Student: The target is the IgGFc-binding protein N-terminal domain-containing protein from Amanita muscaria.

Target sequence: MSEFTRILIFQCNKLGREAVLVLTFDDSKTPGIYHTVFPTAFKVTAFGPEGAQQFMVTYKSQLGFTRAQIDGGTVVPASTYTPINVGQKTILTKKSVPAIEIYSFSNPEDITPPTGQMVAQNSTDGKENIGVGFFASPDDRPYQILVFEGVASGSSVQSEFTPILGGYITADYKENAVLRGQISTPLLFKEDLVQLPQLTYWELEYNAASGTYAIKRDLTG

Starting binder sequence: MKEENYRRKELDLGKKFRQVEIFVNLKGLSPEEKKEVRKAAMEILMEALEEGVSSFVIYILDD

Computed backbone of the complex, before any changes:
Amino acid sequence: MSEFTRILIFQCNKLGREAVLVLTFDDSKTPGIYHTVFPTAFKVTAFGPEGAQQFMVTYKSQLGFTRAQIDGGTVVPASTYTPINVGQKTILTKKSVPAIEIYSFSNPEDITPPTGQMVAQNSTDGKENIGVGFFASPDDRPYQILVFEGVASGSSVQSEFTPILGGYITADYKENAVLRGQISTPLLFKEDLVQLPQLTYWELEYNAASGTYAIKRDLTG
Amino acid sequence: MKEENYRRKELDLGKKFRQVEIFVNLKGLSPEEKKEVRKAAMEILMEALEEGVSSFVIYILDD
């Protein structure tokens, strides 16, 4: 599969109440989820009770690894990172000379024999958080969507990332929050972005009689 | 890691796909020691450029 882009338009018209949409790559089949790897609240947006409203989400398939830092329960913008493809390995190093410390990922190299994983080895002298992300543009830092927390010196992380996006109505999370457990409100949206057309539209609805939300694909648009 | 009042500089000489962090601590050094550290930092930056790195974040802690 060559590189791809997915644009998802979440929309409503006269929703009838305030609702906060949280999007996260929190597939329950992700090995080690909520134990060794933690998804982030990738997008958080509020919809109001009135009017026609839209929220656009873009995903691009160019993946990367980051040296992740968490402050106040959120992942901060990455400063050490590299693009990487499935089947490649990179090594995070810390070089120290007097008065100078340098963090870098090595230029990714193909794994032999080929694998369906991408791998980052922590070759610094301490524990590091290693993020998985994607690049929306070559001119921007990556969005960090999964974090391997507390990777020991000398250890590696392996990821077979599949972009399965989950959606929830909850006001409990800030954008980029590290999710420490499964979101407790109902799962309203779950899509493998590989399987979608490039552009899709999704209608958010609230049923006042039942007090429940739904997100449904709008096939007419 | 901004806990030490580092001044942050970003240097982009190409695409931002691969980025390196450099921390430079000049605090408490003599003017001549600071000169040596700045020279060493430049040499490190030039080596990274030769390896294909074109984006850097440089944190400098100074008196």
């Amino acid at each position: 599969m060559s590189e791809f882009t997915r644009i998802l338009i979440f929309q409503c018209n006269k929703l009838g109440r305030e609702a906060v949409l949280v999007l996260t790559f929190d597939d329950s089949k992700t090995p080690g989820i909520y134990h060794t790897v933690f998804p982030t609240a990738f997008k958080v947006t509020a919809f109001g009770p009135e009017g026609a409203q839209q929220f656009m989400v873009t995903y691009k398939s160019q993946l990367g690894f980051t040296r992740a830092q968490i402050d106040g329960g959120t992942v901060v913008p990455a400063s050490t990172y590299t693009p990487i493809n499935v089947g490649q390995k990179t090594i995070l190093t810390k070089k120290s000379v007097p008065a100078i410390e340098i963090y870098s990922f090595s230029n990714p190299e193909d794994i032999t024999p080929p694998t369906g994983q991408m791998v980052a080895q922590n070759s610094t002298d301490g524990k590091e958080n290693i993020g998985v992300g994607f690049f929306a543009s070559p001119d921007d830092r990556p969005y960090q969507i999964l974090v391997f927390e507390g990777v020991a010196s000398g250890s590696s992380v392996q990821s077979e990332f599949t972009p399965i996006l989950g959606g929830y109505i909850t006001a409990d999370y800030k954008e980029n929050a590290v999710l420490r457990g499964q979101i407790s409100t109902p799962l309203l949206f779950k899509e493998d972005l590989v399987q979608l057309p490039q552009l899709t539209y999704w209608e958010l609805e609230y049923n006042a009689a039942s007090g429940t939300y739904a997100i449904k694909r709008d096939l007419t648009g | 890691m901004k806990e030490e009042n580092y001044r942050r500089k970003e240097l982009d000489l190409g695409k931002k796909f691969r980025q390196v962090e450099i921390f430079v601590n000049l605090k408490g050094l003599s003017p001549e020691e600071k000169k040596e550290v700045r020279k060493a930092a430049m040499e490190i930056l030039m080596e990274a450029l030769e390896e294909g790195v074109s984006s850097f974040v440089i944190y400098i802690l100074d008196d």

Tutor: Every structure and outcome here is a computed prediction, not an experimental measurement.

Student: What happens when the binder takes R18Y, Q19H and E21K?

Tutor: It is predicted to bind much worse. In the parent sequence, binder Arg18 hydrogen-bonds to the backbone of target Phe105, Gln19 to target Ser79 and Tyr81, and Glu21 forms a salt bridge with target Arg67. All lie on the binder's second strand. Lysine facing Arg67 would plausibly be repelled, but the variant cannot be placed reliably, so its contacts are unknown.

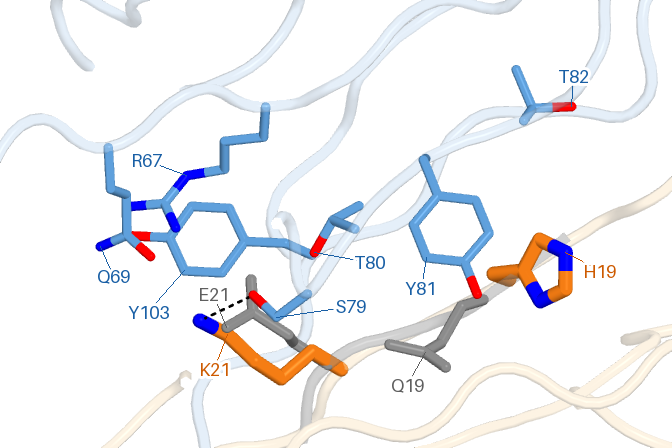
Binder swaps E21K and Q19H near target Arg67, Ser79 and Tyr81, with old side chains gray, new ones orange and target residues blue. The close-ups each come from a single predicted structure, whose polar contacts are dashed; the text goes by what most predictions agree on, which may be fewer bonds.

Student: What about V20K with F23Y?

Tutor: The modelled interaction gets far weaker. On that same strand, binder Val20 rests against target Ser104, and Phe23 against target Tyr103. The variant has no dependable placement. A charge at a packed position or an added hydroxyl could be responsible, and this round cannot separate them.

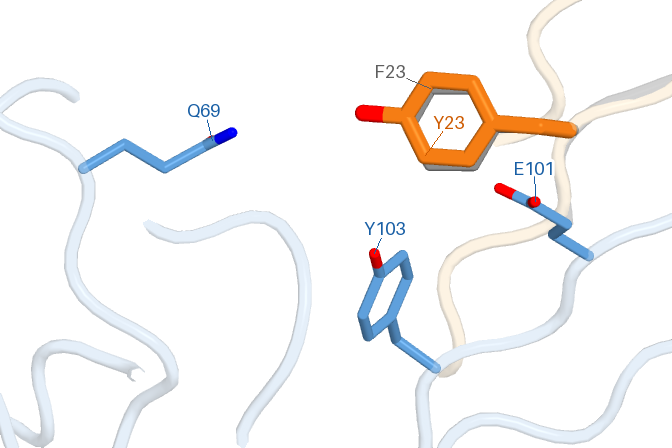
Binder swap F23Y beside target Gln69, Glu101 and Tyr103.

Student: And E10Q with F17V?

Tutor: The prediction is about level, so the parent sequence stays. Both are loop positions. Binder Glu10 only grazes target Arg141, and glutamine finds no lasting partner. Binder Val17 touches target Pro83, Phe135 and Pro138 as phenylalanine does, suggesting that a smaller nonpolar group can serve this patch. Binder Glu47 also gains a salt bridge to target Lys95.

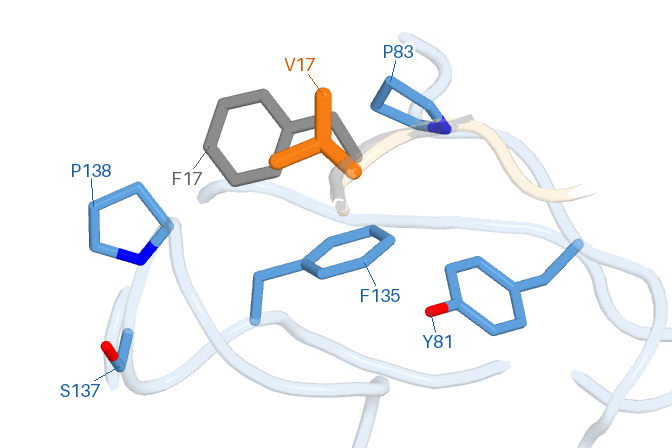
Binder swap F17V among target Pro83, Phe135 and Pro138.

Student: How do E21V and I44R fare?

Tutor: They come out far behind in the prediction, with no trustworthy docked arrangement. Valine cannot reproduce binder Glu21's salt bridge or its hydrogen bond to target Thr80. Arginine brings a charge to where the binder's helix presses Ile44 against target Ile100 and Ile102. Either mismatch could be costly.

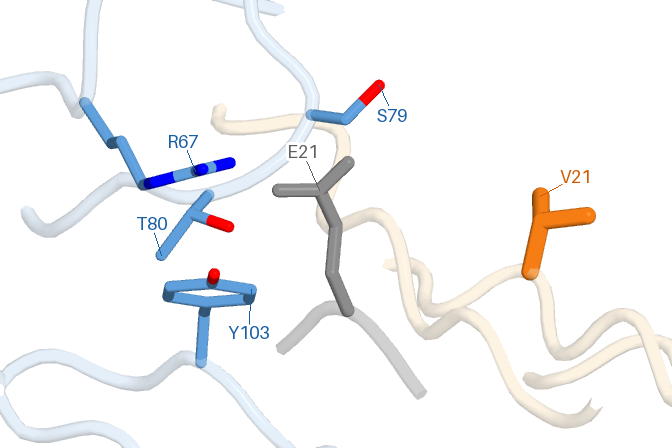
Binder swap E21V, overlaid on the parent's pose, with target Arg67, Ser79, Thr80 and Tyr103.

Student: What do F23R, N25F and A41Y do?

Tutor: Predicted binding is essentially unchanged, and the variant is not adopted. Binder positions 23 and 25 keep their backbone hydrogen bonds to target Glu101 and Ala99. Binder Arg23 still lies against target Tyr103, though near the positive Arg67, and Phe25 adds packing with target Ala99 and Glu101. Binder Tyr41, like alanine, only brushes target Ile100. Pairing through the backbone may explain this tolerance.

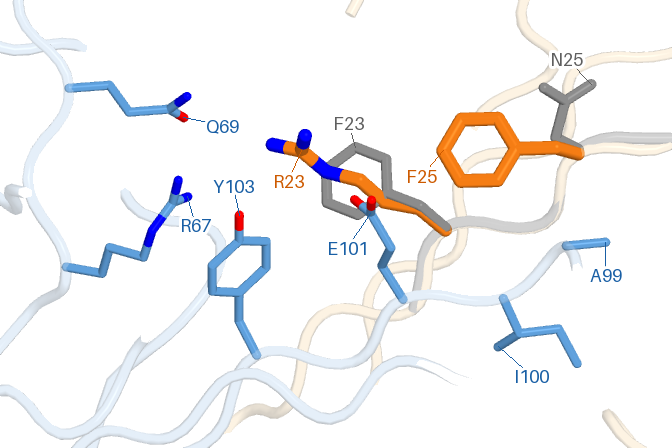
Binder swaps F23R and N25F with target Arg67, Ala99, Glu101 and Tyr103.

Student: What about R18Q with I44V?

Tutor: This round is roughly a tie in the prediction, so the parent sequence stands. Binder Gln18 keeps the bond to target Phe105's backbone and leans on Thr82 in place of Asn107. The shorter binder Val44 reaches target Ile102 but no longer Ile100. Elsewhere, binder Gln19 loses its side-chain hydrogen bonds while Glu47 pairs with target Lys95, so gains and losses may cancel.

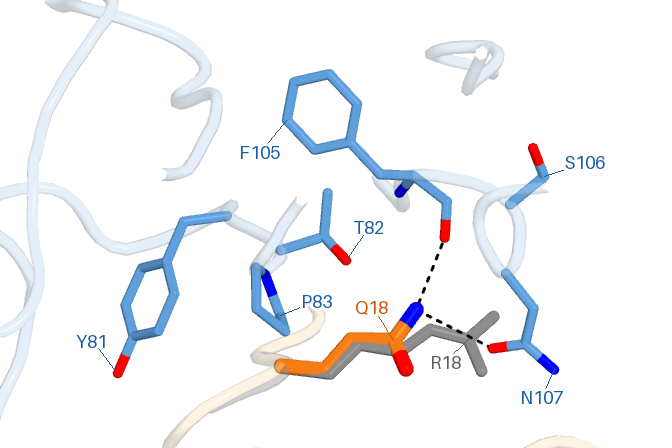
Binder swap R18Q near target Thr82, Phe105 and Asn107.

Student: And R18E, E21Y and N25R together?

Tutor: That design is predicted to bind far worse. It reverses the charge at binder position 18, replaces the acid facing target Arg67 with a bulky ring, and adds a charge beside target Ala99. Losing the salt bridge is a reasonable suspect, but the modelled complex is too uncertain to show new contacts.

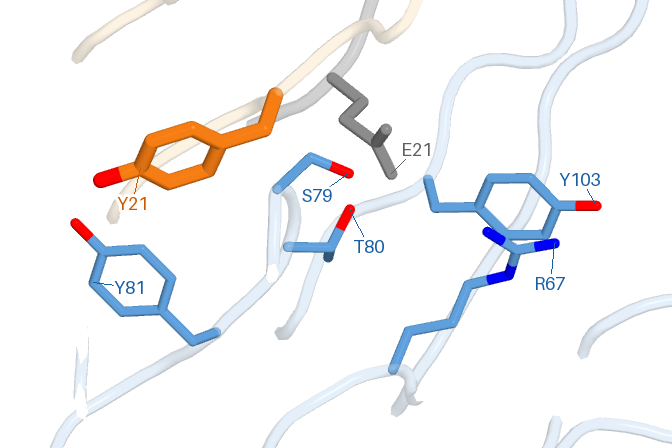
Binder swap E21Y with target Arg67, Thr80 and Tyr103.

Student: What comes of E21Q and N25Q?

Tutor: The modelled interaction gets weaker. Binder Gln21 hydrogen-bonds to target Arg67 and Thr80 but, being neutral, gives up the salt bridge. Binder Gln25 keeps the backbone bond to target Ala99. Binder Gln19 loses its side-chain bonds, yet that also happens with R18Q and I44V at no overall cost, which points toward the missing charge.

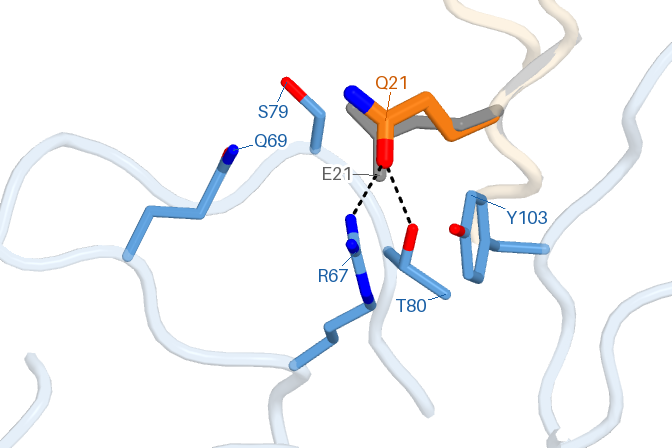
Binder swap E21Q beside target Arg67, Ser79 and Thr80.

Student: How about K16A, Q19F and V37T?

Tutor: The prediction puts them far behind, without a reliable fit to inspect. Alanine trims binder Lys16, which touches target Asp139. Phenylalanine cannot make binder Gln19's side-chain hydrogen bonds, and threonine adds polarity where binder Val37 meets target Ala99 and Ile100. Any of these could contribute.

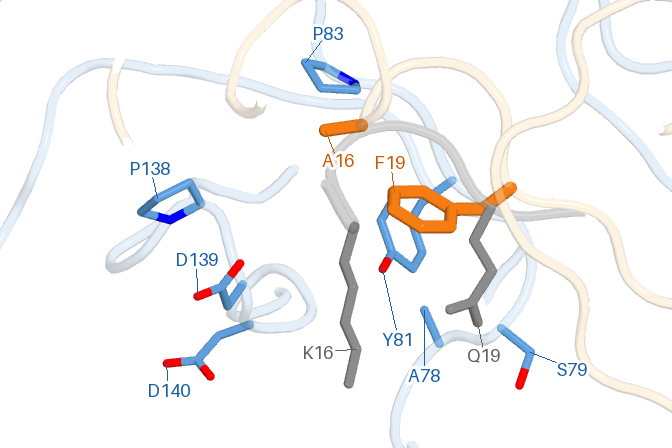
Binder swaps Q19F and K16A near target Ser79, Tyr81, Pro138 and Asp139.

Student: What about R18A, E21D and F23H?

Tutor: Predicted binding is much worse, and the binder's position is unresolved. Alanine removes the side chain that bonds to target Phe105, aspartate has less reach toward target Arg67, and histidine offers target Tyr103 a smaller, more polar ring. Their separate effects are unknown.

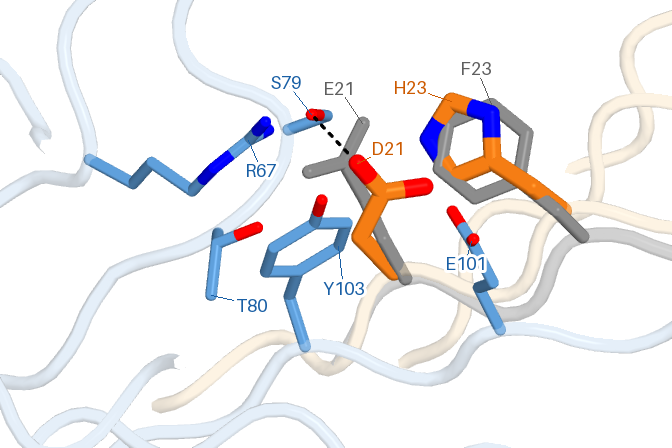
Binder swaps E21D and F23H with target Arg67, Glu101 and Tyr103.

Student: And L11E, K16M and F23R?

Tutor: This variant comes out ahead in the prediction and becomes the parent sequence. Binder Lys16 has backbone bonds to target Tyr81 and Pro138, whereas Met16 settles against target Gln62, Pro83 and Phe135, a largely nonpolar patch that plausibly suits it. Binder Arg23 preserves phenylalanine's contacts, and position 11 has no stable partner before or after. Binder Arg8 also no longer sits near the like charge of target Arg141. No single swap can take the credit.

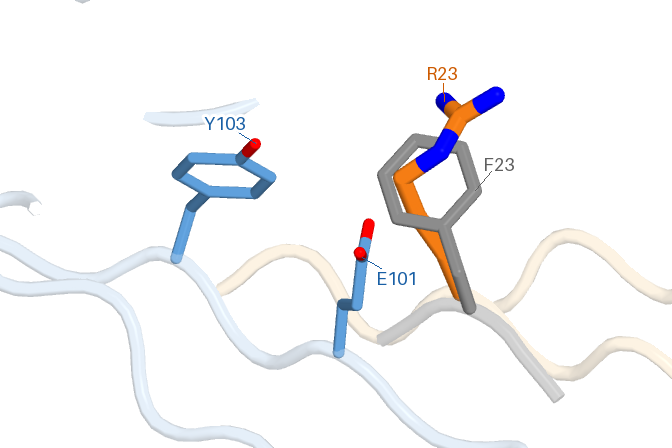
Binder swap F23R beside target Glu101 and Tyr103.

Student: What do F17M, Q19K and E21N do to this parent sequence?

Tutor: They make the modelled interaction far weaker, leaving no credible placement. Binder Phe17 now only skims the target, so the likelier causes lie on the strand. Lysine lacks the amide that bonds to target Ser79 and Tyr81, and asparagine offers target Arg67 neither glutamate's charge nor its length.

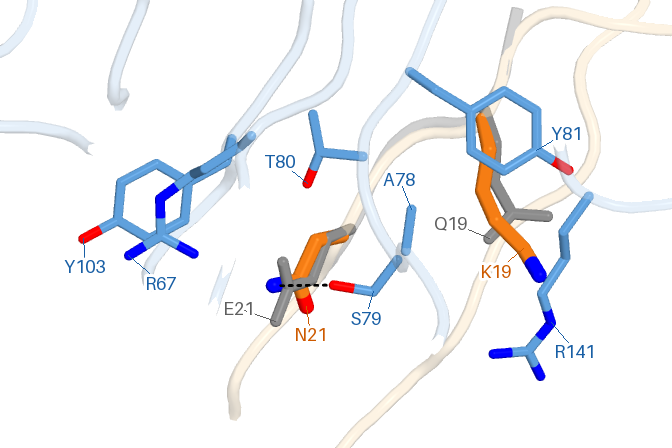
Binder swaps E21N and Q19K near target Arg67, Ser79 and Tyr81.

Student: How does E21D do with V57A?

Tutor: It is predicted to bind much worse. Binder Asp21 keeps its backbone bond to target Tyr103, but hydrogen-bonds to Ser79 and loses Arg67 and Thr80. Charge without reach seems insufficient. On the binder's third strand, Ala57 still touches target Ser79, while Tyr59 loses its hydrogen bond to that serine.

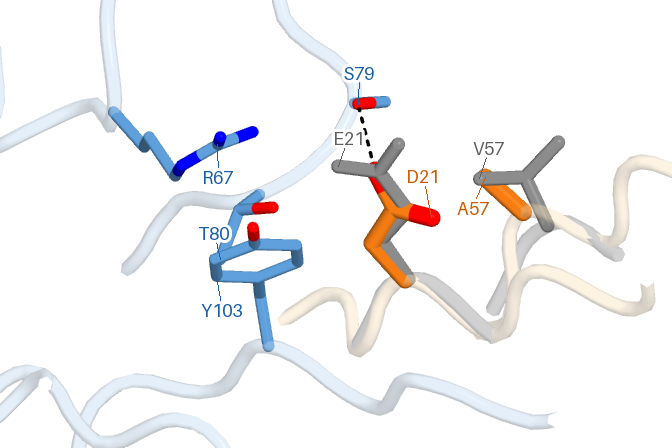
Binder swaps E21D and V57A with target Arg67, Ser79, Thr80 and Tyr103.

Student: And E21D with V24L and L29K?

Tutor: This also falls far behind in the prediction. Binder Asp21 again trades target Arg67 and Thr80 for a bond to Ser79. Binder Leu24 meets target Ile100 more loosely than valine does, while Lys29 makes fuller contact with target Ala99. The repeated pattern with different companion swaps implicates the shorter acid.

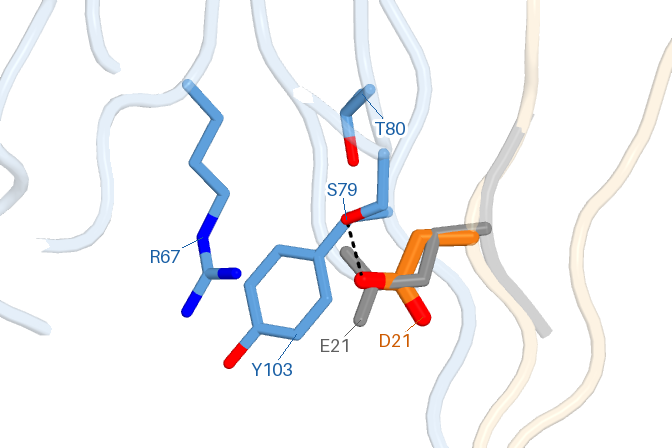
Binder swap E21D near target Arg67, Ser79 and Thr80.

Student: What happens with N5I and Q19N?

Tutor: The modelled interaction gets much stronger, and both swaps enter the parent sequence. Binder Asn19 hydrogen-bonds to the backbone of target Ser79 and Tyr81, whereas glutamine's side chain reaches Ser79's backbone and Tyr81's side chain. Binder position 5, on the first strand, has no persistent contact either way, but nearby Arg7 gains a salt bridge to target Asp140 and lies against Arg141 despite their like charges. Binder Arg18 loses its bond to target Phe105. The shorter amide may let the binder settle differently, though Ile5 could contribute indirectly.

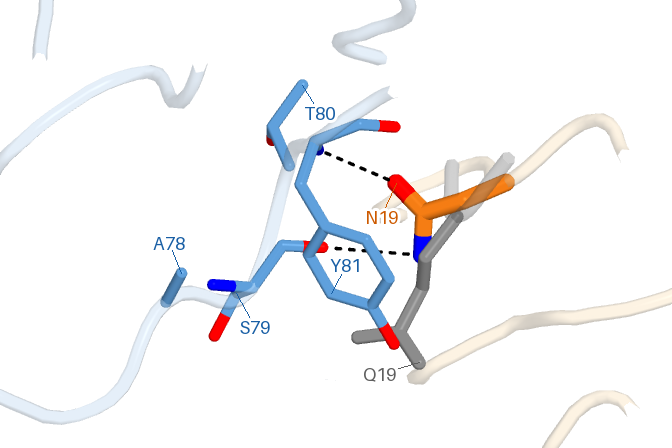
Binder swap Q19N beside target Ser79, Thr80 and Tyr81.

Student: What about R18K and A41V?

Tutor: The pair is predicted to bind far worse. Local contacts do not explain it: binder Lys18 keeps a hydrogen bond to target Asn107 and adds one to Phe105's backbone, and binder Val41 meets target Ile100 more fully. The cost may lie elsewhere, since binder Arg7 loses its salt bridge to target Asp140 and binder Lys9 leaves target Asp139.

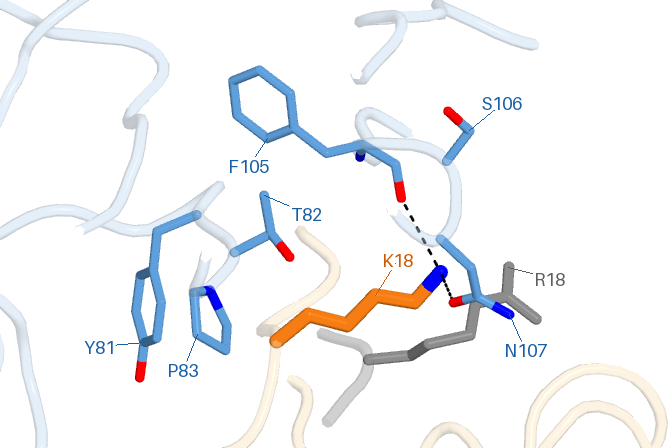
Binder swap R18K with target Thr82, Phe105 and Asn107.

Student: How do N19Q and E21Q fare?

Tutor: They land far behind the parent sequence in the prediction. Binder Gln19 resumes its earlier contacts, while Gln21 holds target Arg67 by a hydrogen bond in place of the salt bridge and loses Thr80. Binder Lys9 and Glu10 also lose contacts with the target's Asp139 and Asp140 loop. Both swaps may contribute.

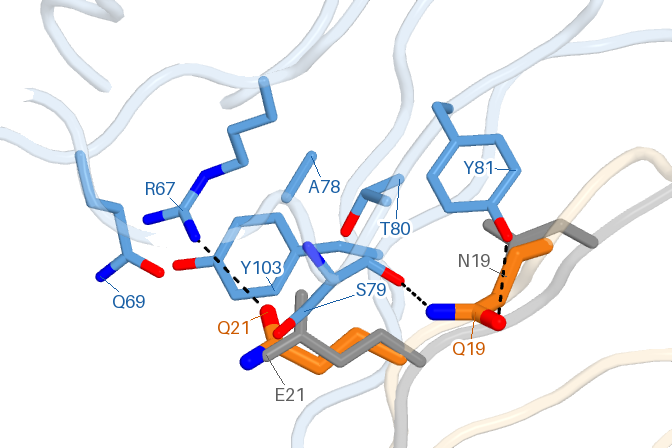
Binder swaps E21Q and N19Q near target Arg67, Ser79, Thr80 and Tyr81.

Student: And E21M, R23K and I44F?

Tutor: The modelled interaction becomes much weaker. Binder Met21 keeps its packing and backbone bond but has no polar link to target Arg67 or Thr80. Binder Lys23 loses arginine's packing against target Tyr103, and binder Arg7 loses its salt bridge. Binder Phe44 reaches target Val97 as well as Ile100 and Ile102, but that extra nonpolar contact apparently cannot compensate.

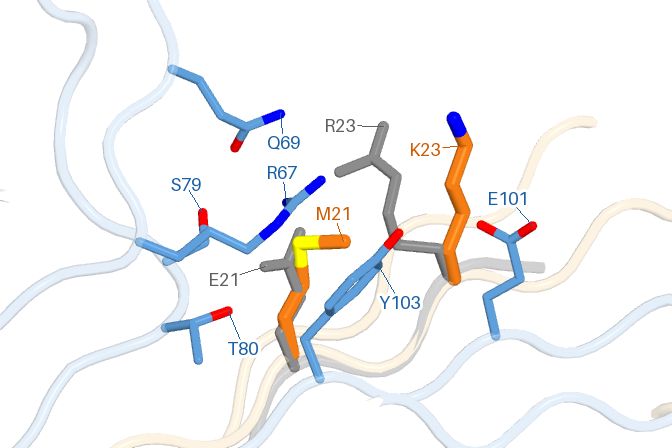
Binder swaps E21M and R23K with target Arg67, Thr80, Glu101 and Tyr103.

Student: Which design is best overall?

Tutor: The one carrying N5I, L11E, K16M, Q19N and F23R, which is predicted to bind far better than the start, with a confidently modelled interface.

Its sequence: MKEEIYRRKEEDLGKMFRNVEIRVNLKGLSPEEKKEVRKAAMEILMEALEEGVSSFVIYILDD

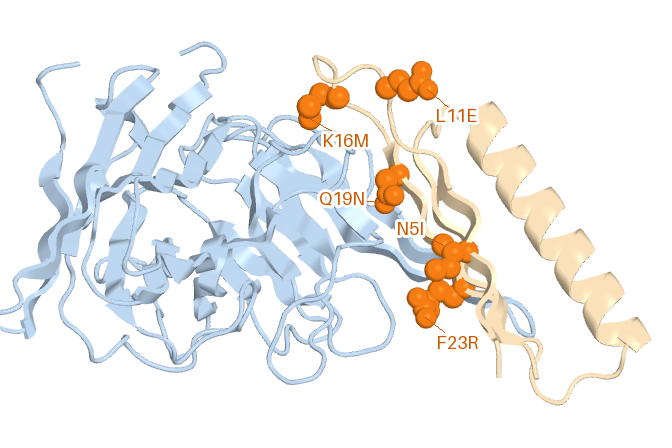
The whole final complex, with the target pale blue, the binder pale orange and side chains that differ from the start as orange spheres.

Student: So what does this target want from a binder?

Tutor: The predictions favor a strand whose positions 21, 23 and 25 pair through the backbone with target Tyr103, Glu101 and Ala99. The clearest side-chain preference is glutamate at binder position 21, with the charge and length to engage target Arg67 and Thr80. Every variant replacing it falls behind, even with aspartate or glutamine, although each carries other swaps too.

At binder position 19 they favor an amide, with asparagine in the best design bonding to the backbone of target Ser79 and Tyr81. Position 23 accepts phenylalanine or arginine against target Tyr103. Nonpolar binder residues cover the flanks: Met16 and Phe17 around target Pro83, and Ile22, Val24, Val37 and Ile44 over target Ile100 and Ile102. The best design also holds the target's Asp140 loop through binder Arg7, Lys9 and Glu10.

On the evidence of combined swaps, the predictions argue against rings or lysine at binder position 19, positive charges at 20 and 44, and extra local contacts that come at the expense of the salt bridges to target Arg67 and Asp140.